User: An exposed valine, flanked by charged residues on a helix, marks this site on the DUF448 domain-containing protein from Actinomycetota. The binder is a nanobody, numbered sequentially along its chain.

The target, possibly one domain of the protein, is: MQGVDSGPVQSPEPTPARTCVGCRTRTTKVDLLRVVVDGDEFVADRQGRLTGRGAYLHPNRECFELAVRRKALFRALRVSGQTRLDRLTAMFAAQE

The starting nanobody is: EVQLVESGGGLVQAGGSLRLSCVASGITISDSLMAWYRQPPGNERDWVATIFSGSISYADSVKGRFTVSRDNAKNTLYLQMNSLEPEDTATYYCWDLFNNIWGQGTLVTVSS

Structure prediction before any mutation:
């Protein structure tokens, strides 16, 4: 019986955990912004209504900067560098 | 220290052209996400254009009339504005995401 894993996680989570693609910290999903690709641009999916692959990000400039610098959104959502960042970026340009 | 300085604004007749410059120091603009924003008098700041990693995107209201370019040797970002309209009247700012730094802005006034 050598292929059996060390046992299942027993506690159901009322709020699933996700990893921020910027800082790479695992935290509760409610603290993170879901980002998806819609057409040719990255968009914030605040209500969870958009279909497709999602990436998760702390909604602050520091984590957004890390994600952009590392090209983490492109990698996580498996899209080209031609995918537009402008709409998502605008959310953080006003956050003085 | 990172600093952005815009210049090239002025008064121009509708249909005219202007070229704005944003000179950067303390960063290499080709390694950053840079953007142009504008703030019409009495209004909020609006996105104009973004350049990142060889890609440039434009707001629909300026597409085909405005062109972003850069001169890496001078560490300078440009905004060439053609076919200017009175609605383009605004203070134009450049912005650097990675340092969250805005320039002081340069005023463009388009008269009819």
């Amino acid at each position: 019986m050598q292929g059996v894993d060390s046992g299942p996680v027993q506690s159901p989570e009322p709020t699933p955990a996700r990893t921020c693609v910027g800082c790479r910290t695992r935290t509760t999903k409610v603290d993170l912004l879901r980002v998806v690709v819609d057409g040719d641009e990255f968009v914030a999916d605040r209500q969870g209504r958009l279909t497709g692959r999602g990436a998760y990000l702390h909604p602050n400039r520091e984590c957004f900067e890390l994600a952009v610098r590392r090209k983490a959104l492109f990698r996580a959502l498996r899209v080209s560098g031609q995918t537009r960042l402008d709409r998502l970026t605008a959310m953080f340009a006003a956050q003085e | 220290e990172v600093q952005l300085v815009e210049s090239g604004g002025g008064l121009v007749q509708a249909g005219g052209s202007l070229r704005l410059s944003c000179v950067a120091s303390g960063i290499t603009i080709s390694d950053s996400l840079m953007a142009w924003y504008r703030q019409p008098p009495g209004n909020e700041r609006d996105w104009v254009a973004t350049i990142f990693s060889g890609s440039i995107s434009y707001a629909d209201s300026v597409k085909g009339r405005f062109t972003v370019s850069r001169d890496n040797a001078k560490n300078t970002l440009y905004l060439q504005m053609n076919s200017l309209e009175p609605e383009d009247t605004a203070t134009y700012y450049c912005w650097d995401l990675f340092n969250n730094i805005w320039g002081q802005g340069t005023l463009v006034t388009v008269s009819s």

How do they meet?

Reply: The valine is target V68, and binder F52, L97 and F98 gather around it. The binder's framework reaches a second helical stretch, around target D86, T89 and A93. All structures and binding outcomes here are computed estimates, and none has been measured.

User: What does F52→M do in the binder's CDR2?

Reply: Computed binding goes down sharply. The phenylalanine rests against target V68 and L85, whereas the methionine design has no reliable docked position. Both residues are hydrophobic, so the patch may need the shape of a flat, rigid ring. The starting design remains the current lead.

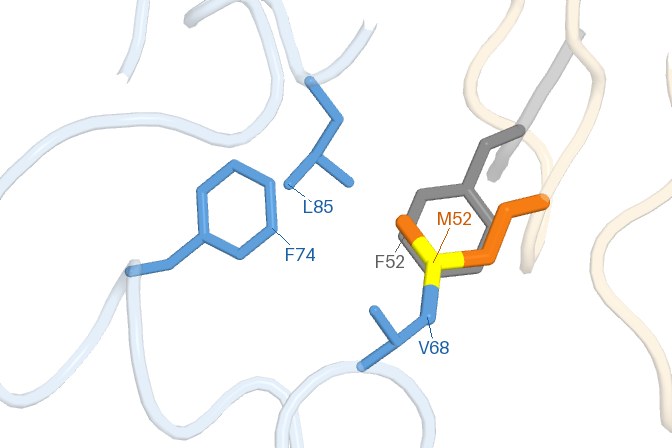
F52→M beside target V68, F74 and L85, with the old side chain gray, the new one orange and target residues blue. Dashes in these pictures mark polar contacts in a single prediction; the description keeps to bonds found in a majority of the models.

User: And L33→S, in CDR1?

Reply: Predicted binding is greatly reduced, and the binder cannot be placed with confidence. Leucine only grazes target V68, L85 and T89, but it may fill a hydrophobic gap that small, polar serine leaves open. L33 stays.

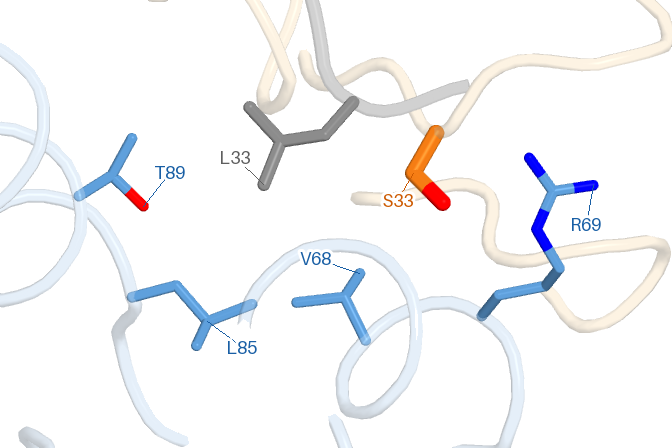
L33→S with target V68, R69, L85 and T89.

User: How about S53→D in CDR2 together with W95→Y in CDR3?

Reply: Computed binding goes up, making this the current lead. Serine's hydrogen bond to target K71 becomes a salt bridge, with the negative aspartate lying against the positive lysine. Y95 keeps tryptophan's contact with target T89, though not with A93. In the framework, binder W47 gains target R84 and binder Y37 loses target A93. This design alone cannot divide the credit between the replacements.

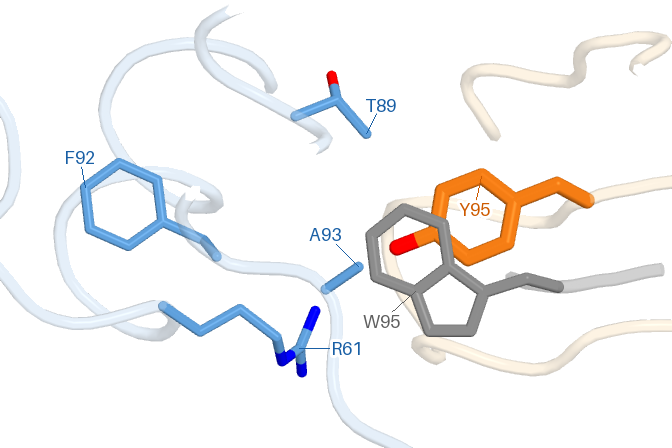
W95→Y with target R61, T89, F92 and A93.

User: What happens with S55→N, also in CDR2?

Reply: Predicted binding is greatly improved. Serine simply lies against G81 in a target loop. Asparagine hydrogen-bonds to that glycine's backbone and fits against both G81 and Q82. Glycine leaves its backbone accessible, which probably suits the longer amide side chain. Binder L33 and F52 also pick up contacts, and N55 joins the current lead.

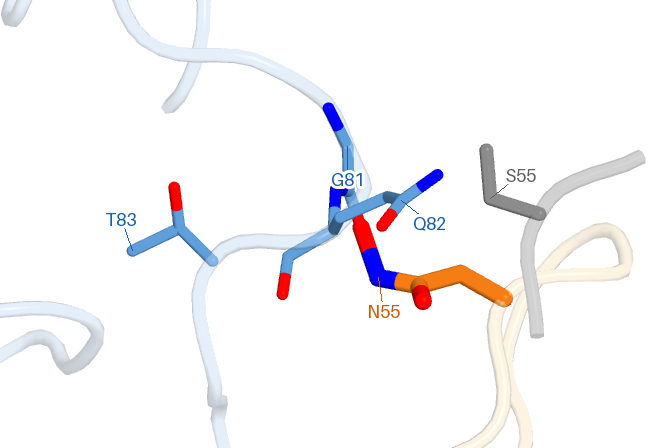
S55→N with target G81, Q82 and T83.

User: What about F52→W?

Reply: Predicted binding is essentially unchanged. In the current lead, F52 touches target V68, R69, K71 and L85, and tryptophan keeps all but K71. The backbone of binder D31 gains a hydrogen bond to target R69, while binder L33 loses target T89. The larger aromatic ring seems to fit without adding anything, so F52 is retained.

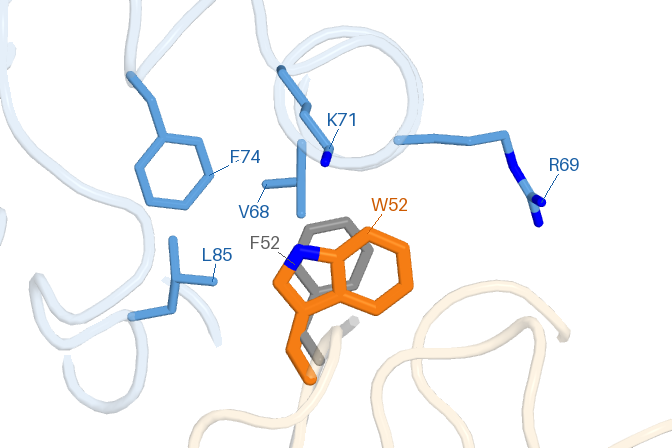
F52→W with target V68, R69, K71, F74 and L85.

User: How does Y95→I fare?

Reply: Computed binding goes down steeply, with no dependable model of the complex. The tyrosine now sits against target A93. Alanine projects very little from its helix, so short, branched isoleucine may be unable to cover it as a ring does. Y95 stays.

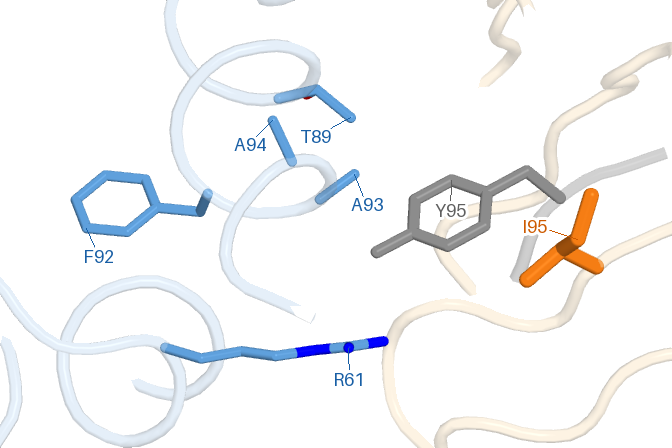
Y95→I with target R61, T89, F92, A93 and A94.

User: And D31→E in CDR1 with T50→D in CDR2?

Reply: Predicted binding is heavily reduced, and the docking becomes uncertain. Binder D31 only brushes target R69, as binder T50 does target D86. A new negative charge near D86 could be repelled, but neither replacement is tried alone. Both are dropped.

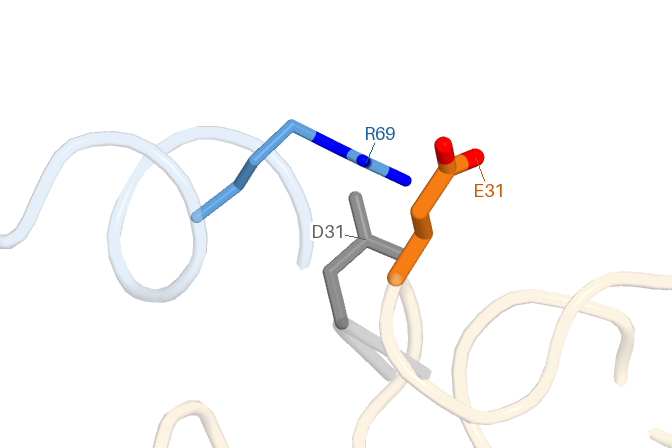
D31→E with target R69.

User: What does the reversal Y95→W give?

Reply: Computed binding goes down, so tyrosine is kept. Tryptophan touches target T89 as well as A93, but binder L33 loses target L85, binder F52 loses target R69, and binder K63 comes near the like charge of target R84. The bulkier ring may shift the whole binder. This suggests that tyrosine contributes to the earlier paired gain.

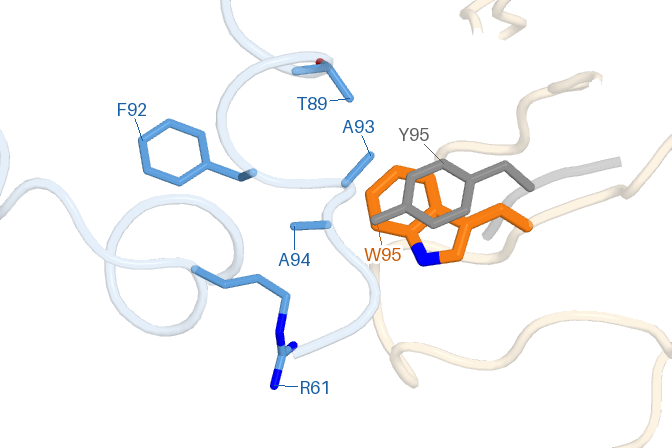
Y95→W with target R61, T89, F92, A93 and A94.

User: What about F98→W in CDR3?

Reply: Predicted binding is reduced by a wide margin. Tryptophan covers target E65, V68 and R69 just as phenylalanine does, though its backbone loses a hydrogen bond to target R61. Despite new hydrogen bonds elsewhere, binder F52 loses target R69 and K71, and binder N55 no longer nestles against target G81. The extra bulk may unseat CDR2. F98 stays.

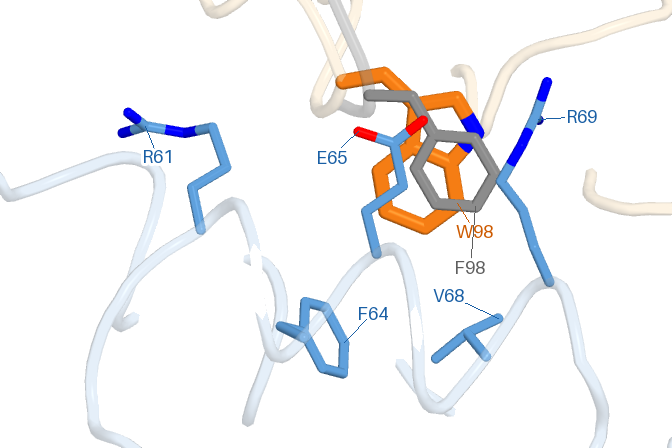
F98→W with target R61, F64, E65, V68 and R69.

User: And its neighbour, N99→H?

Reply: Computed binding goes up, and this design becomes the current lead. Asparagine scarcely reaches target R61, and histidine has no consistent target contact. Binder L97 gains target V68, while binder L33 and F52 lose some packing. The contacts do not explain the gain, although a change in CDR3 shape is possible.

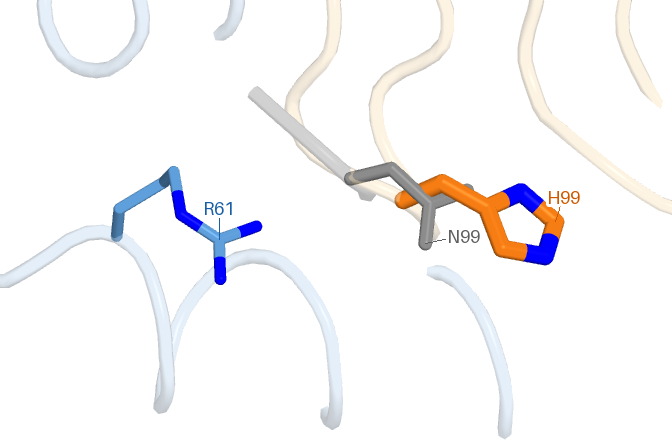
N99→H with target R61.

User: How does F98→L compare?

Reply: Predicted binding is far reduced, with no trustworthy placement of the binder. Phenylalanine spans target E65, V68 and R69 along the helix. Leucine is hydrophobic too, but probably lacks the broad face to cover them. The current lead stands.

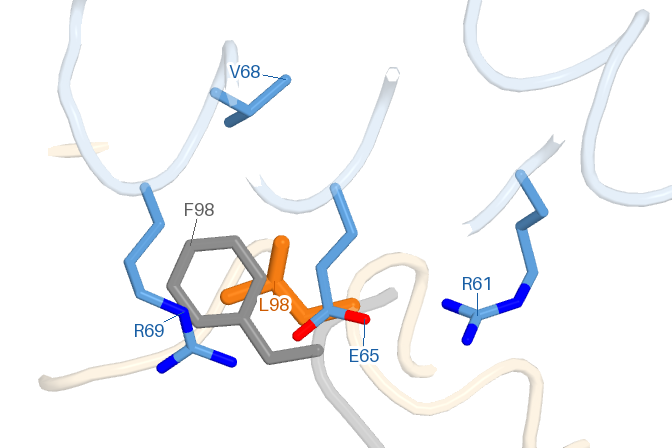
F98→L, laid onto the earlier design's pose, with target R61, E65, V68 and R69.

User: What comes of F52→I with N100→W in CDR3?

Reply: Computed binding goes down drastically, and no convincing complex forms in the model. At this point binder F52 contacts target V68, K71 and F74, and binder N100 lies against target R61. Losing the ring at 52 would fit the methionine result, but the bulky tryptophan could also interfere. Neither is kept.

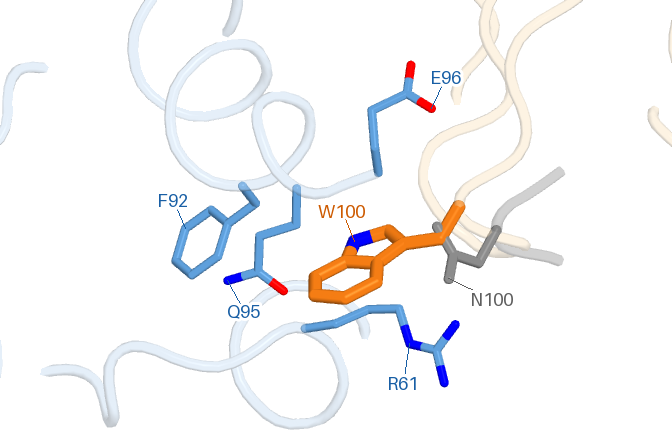
N100→W with target R61, F92, Q95 and E96.

User: And F98→Q with N100→S?

Reply: Predicted binding is much reduced, and the binder's position is unresolved. Glutamine puts a polar amide where the ring covers target V68, while serine shortens the side chain next to target R61. Either could matter, and the pair is discarded.

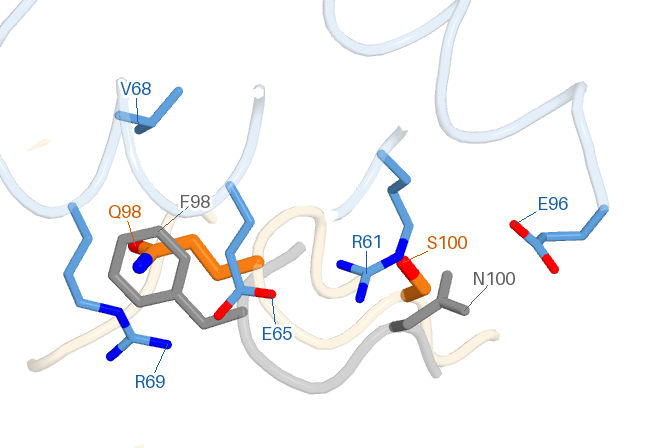
F98→Q and N100→S, laid onto the earlier design's pose, with target R61, E65, V68, R69 and E96.

User: What about F98→S alone?

Reply: Computed binding goes down a long way, again without a credible docked model. Serine is presumably too small and polar to replace the ring across target E65, V68 and R69. The current lead keeps F98.

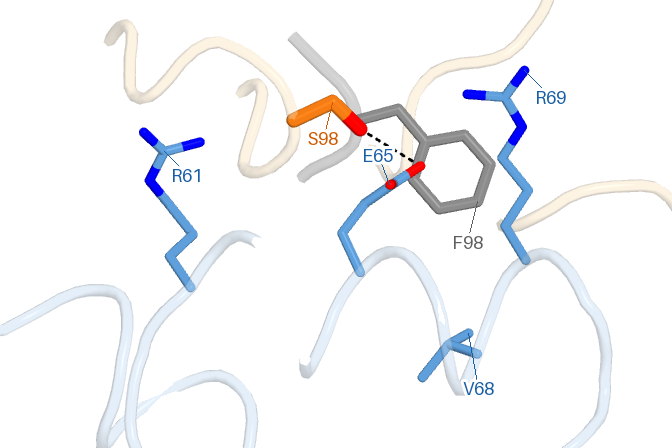
F98→S with target R61, E65, V68 and R69.

User: In CDR2, how does N55→S with S57→A fare?

Reply: Predicted binding is strongly reduced. S55 still hydrogen-bonds to the backbone of target G81 but gives up asparagine's close fit against G81 and Q82. At 57, serine rests on target R84, which alanine hardly reaches. Binder F52 also loses target K71. The loop appears less well seated, and neither replacement carries forward.

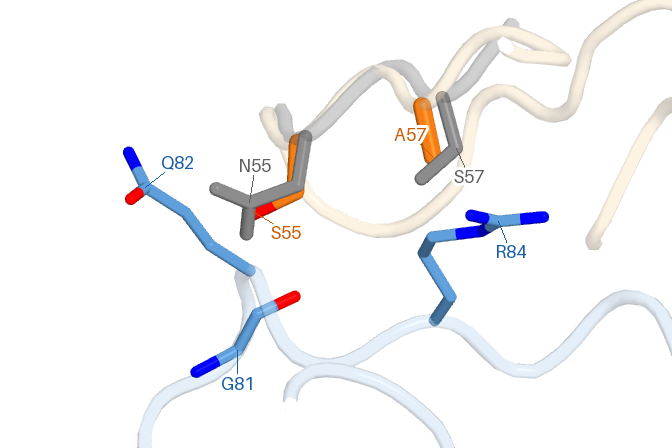
N55→S and S57→A with target G81, Q82 and R84.

User: And N55→S by itself?

Reply: Computed binding goes down sharply here too, so this replacement is enough for a large loss. Serine keeps the hydrogen bond to target G81 and touches Q82, but no longer packs against G81. Asparagine's advantage seems to lie in bonding and filling the space at once, and it stays.

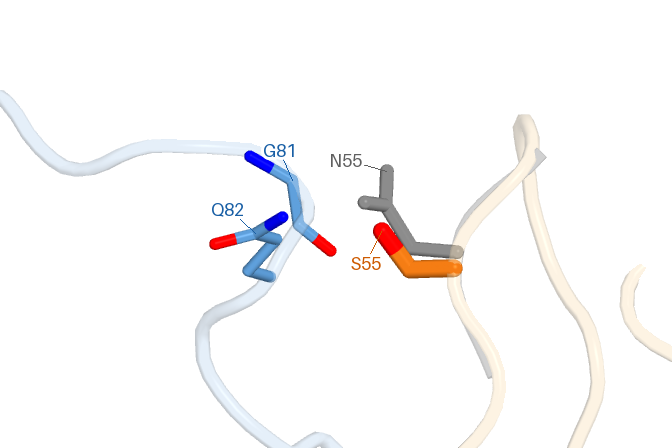
N55→S with target G81 and Q82.

User: What does L33→E with N100→V do?

Reply: Predicted binding is severely reduced, leaving no reliable arrangement of the partners. Binder L33 now lies against target V68 and L85, where burying a charge is likely to be costly. Valine also replaces the amide beside target R61, so the cause cannot be separated. The design is set aside.

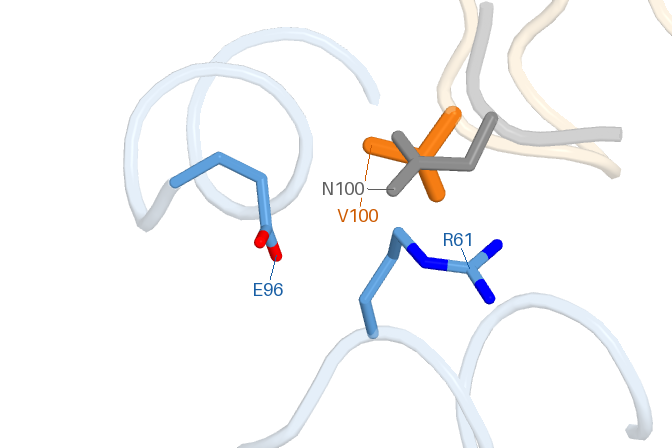
N100→V, laid onto the earlier design's pose, with target R61 and E96.

User: How about L33→A?

Reply: Computed binding goes down greatly. Alanine makes no lasting contact where leucine meets target V68 and L85. Binder N55 also loses its hydrogen bond to target G81, binder S57 leaves target R84, and binder L97 trades target V68 for T89. Together with the serine result, this suggests that leucine's hydrophobic bulk helps position both neighbouring loops. L33 is retained.

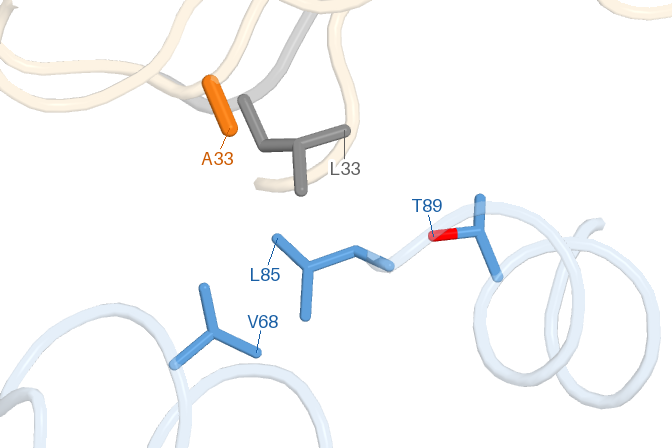
L33→A with target V68, L85 and T89.

User: And S57→L?

Reply: Predicted binding is reduced. Leucine keeps serine's contact with target R84 and adds Q82. However, binder N55 swaps its hydrogen bond to the target G81 backbone for one to Q82, binder L33 loses target L85, and binder F52 loses target K71. The larger side chain may push CDR2 out of place, so S57 stays.

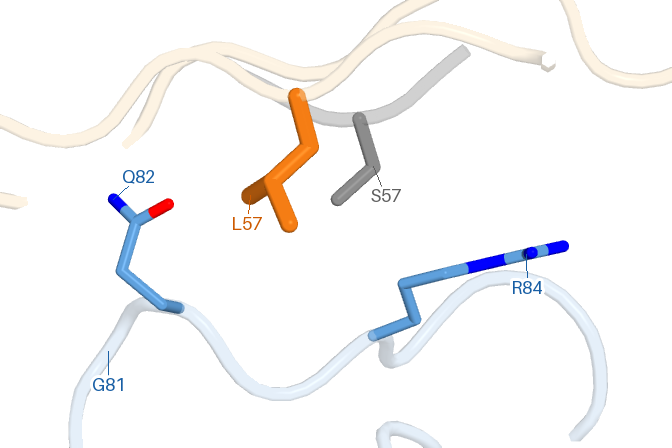
S57→L with target G81, Q82 and R84.

User: Which design comes out best overall?

Reply: It is the one carrying S53→D, S55→N, W95→Y and N99→H. Its predicted binding is greatly improved over the start, and its interface is modelled with confidence.

Its sequence is: EVQLVESGGGLVQAGGSLRLSCVASGITISDSLMAWYRQPPGNERDWVATIFDGNISYADSVKGRFTVSRDNAKNTLYLQMNSLEPEDTATYYCYDLFHNIWGQGTLVTVSS

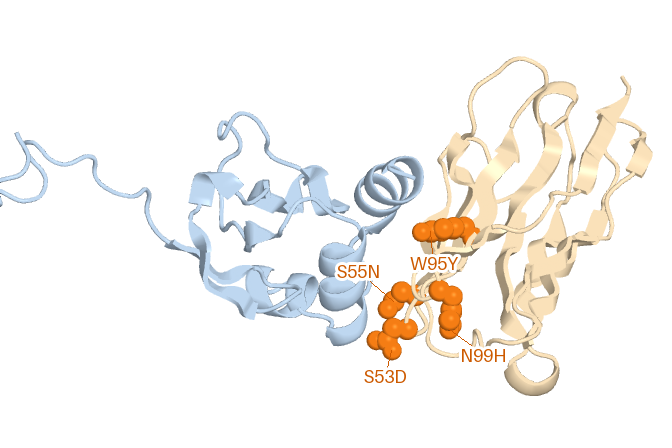
The whole final complex, with the target pale blue, the binder pale orange and side chains that differ from the start as orange spheres.

User: What does this target want from a binder?

Reply: The predictions favor a fitted hydrophobic cover around target V68, built from binder L33, F52, L97 and F98. Position 33 does best with leucine. Position 52 favors an aromatic ring, with phenylalanine and tryptophan about equal, while 98 favors phenylalanine over both larger and smaller residues. Against target T89 and A93, tyrosine at binder position 95 is preferred to tryptophan and especially to isoleucine.

At the polar rim, the predictions favor asparagine at 55 for the backbone of target G81, and serine over leucine at 57 beside target R84. Binder D53 pairs with target K71 and binder N100 rests on target R61, though neither is tested alone. Histidine at 99 helps without a steady contact. Framework W47 and W102 complete the surface, on target R84 and D86 and on target A93 respectively.

The predictions argue against shrinking 33 or 55, removing the rings at 52, 95 or 98, and adding bulk at 57, 95 or 98, where the apparent cost is lost contact elsewhere in the interface.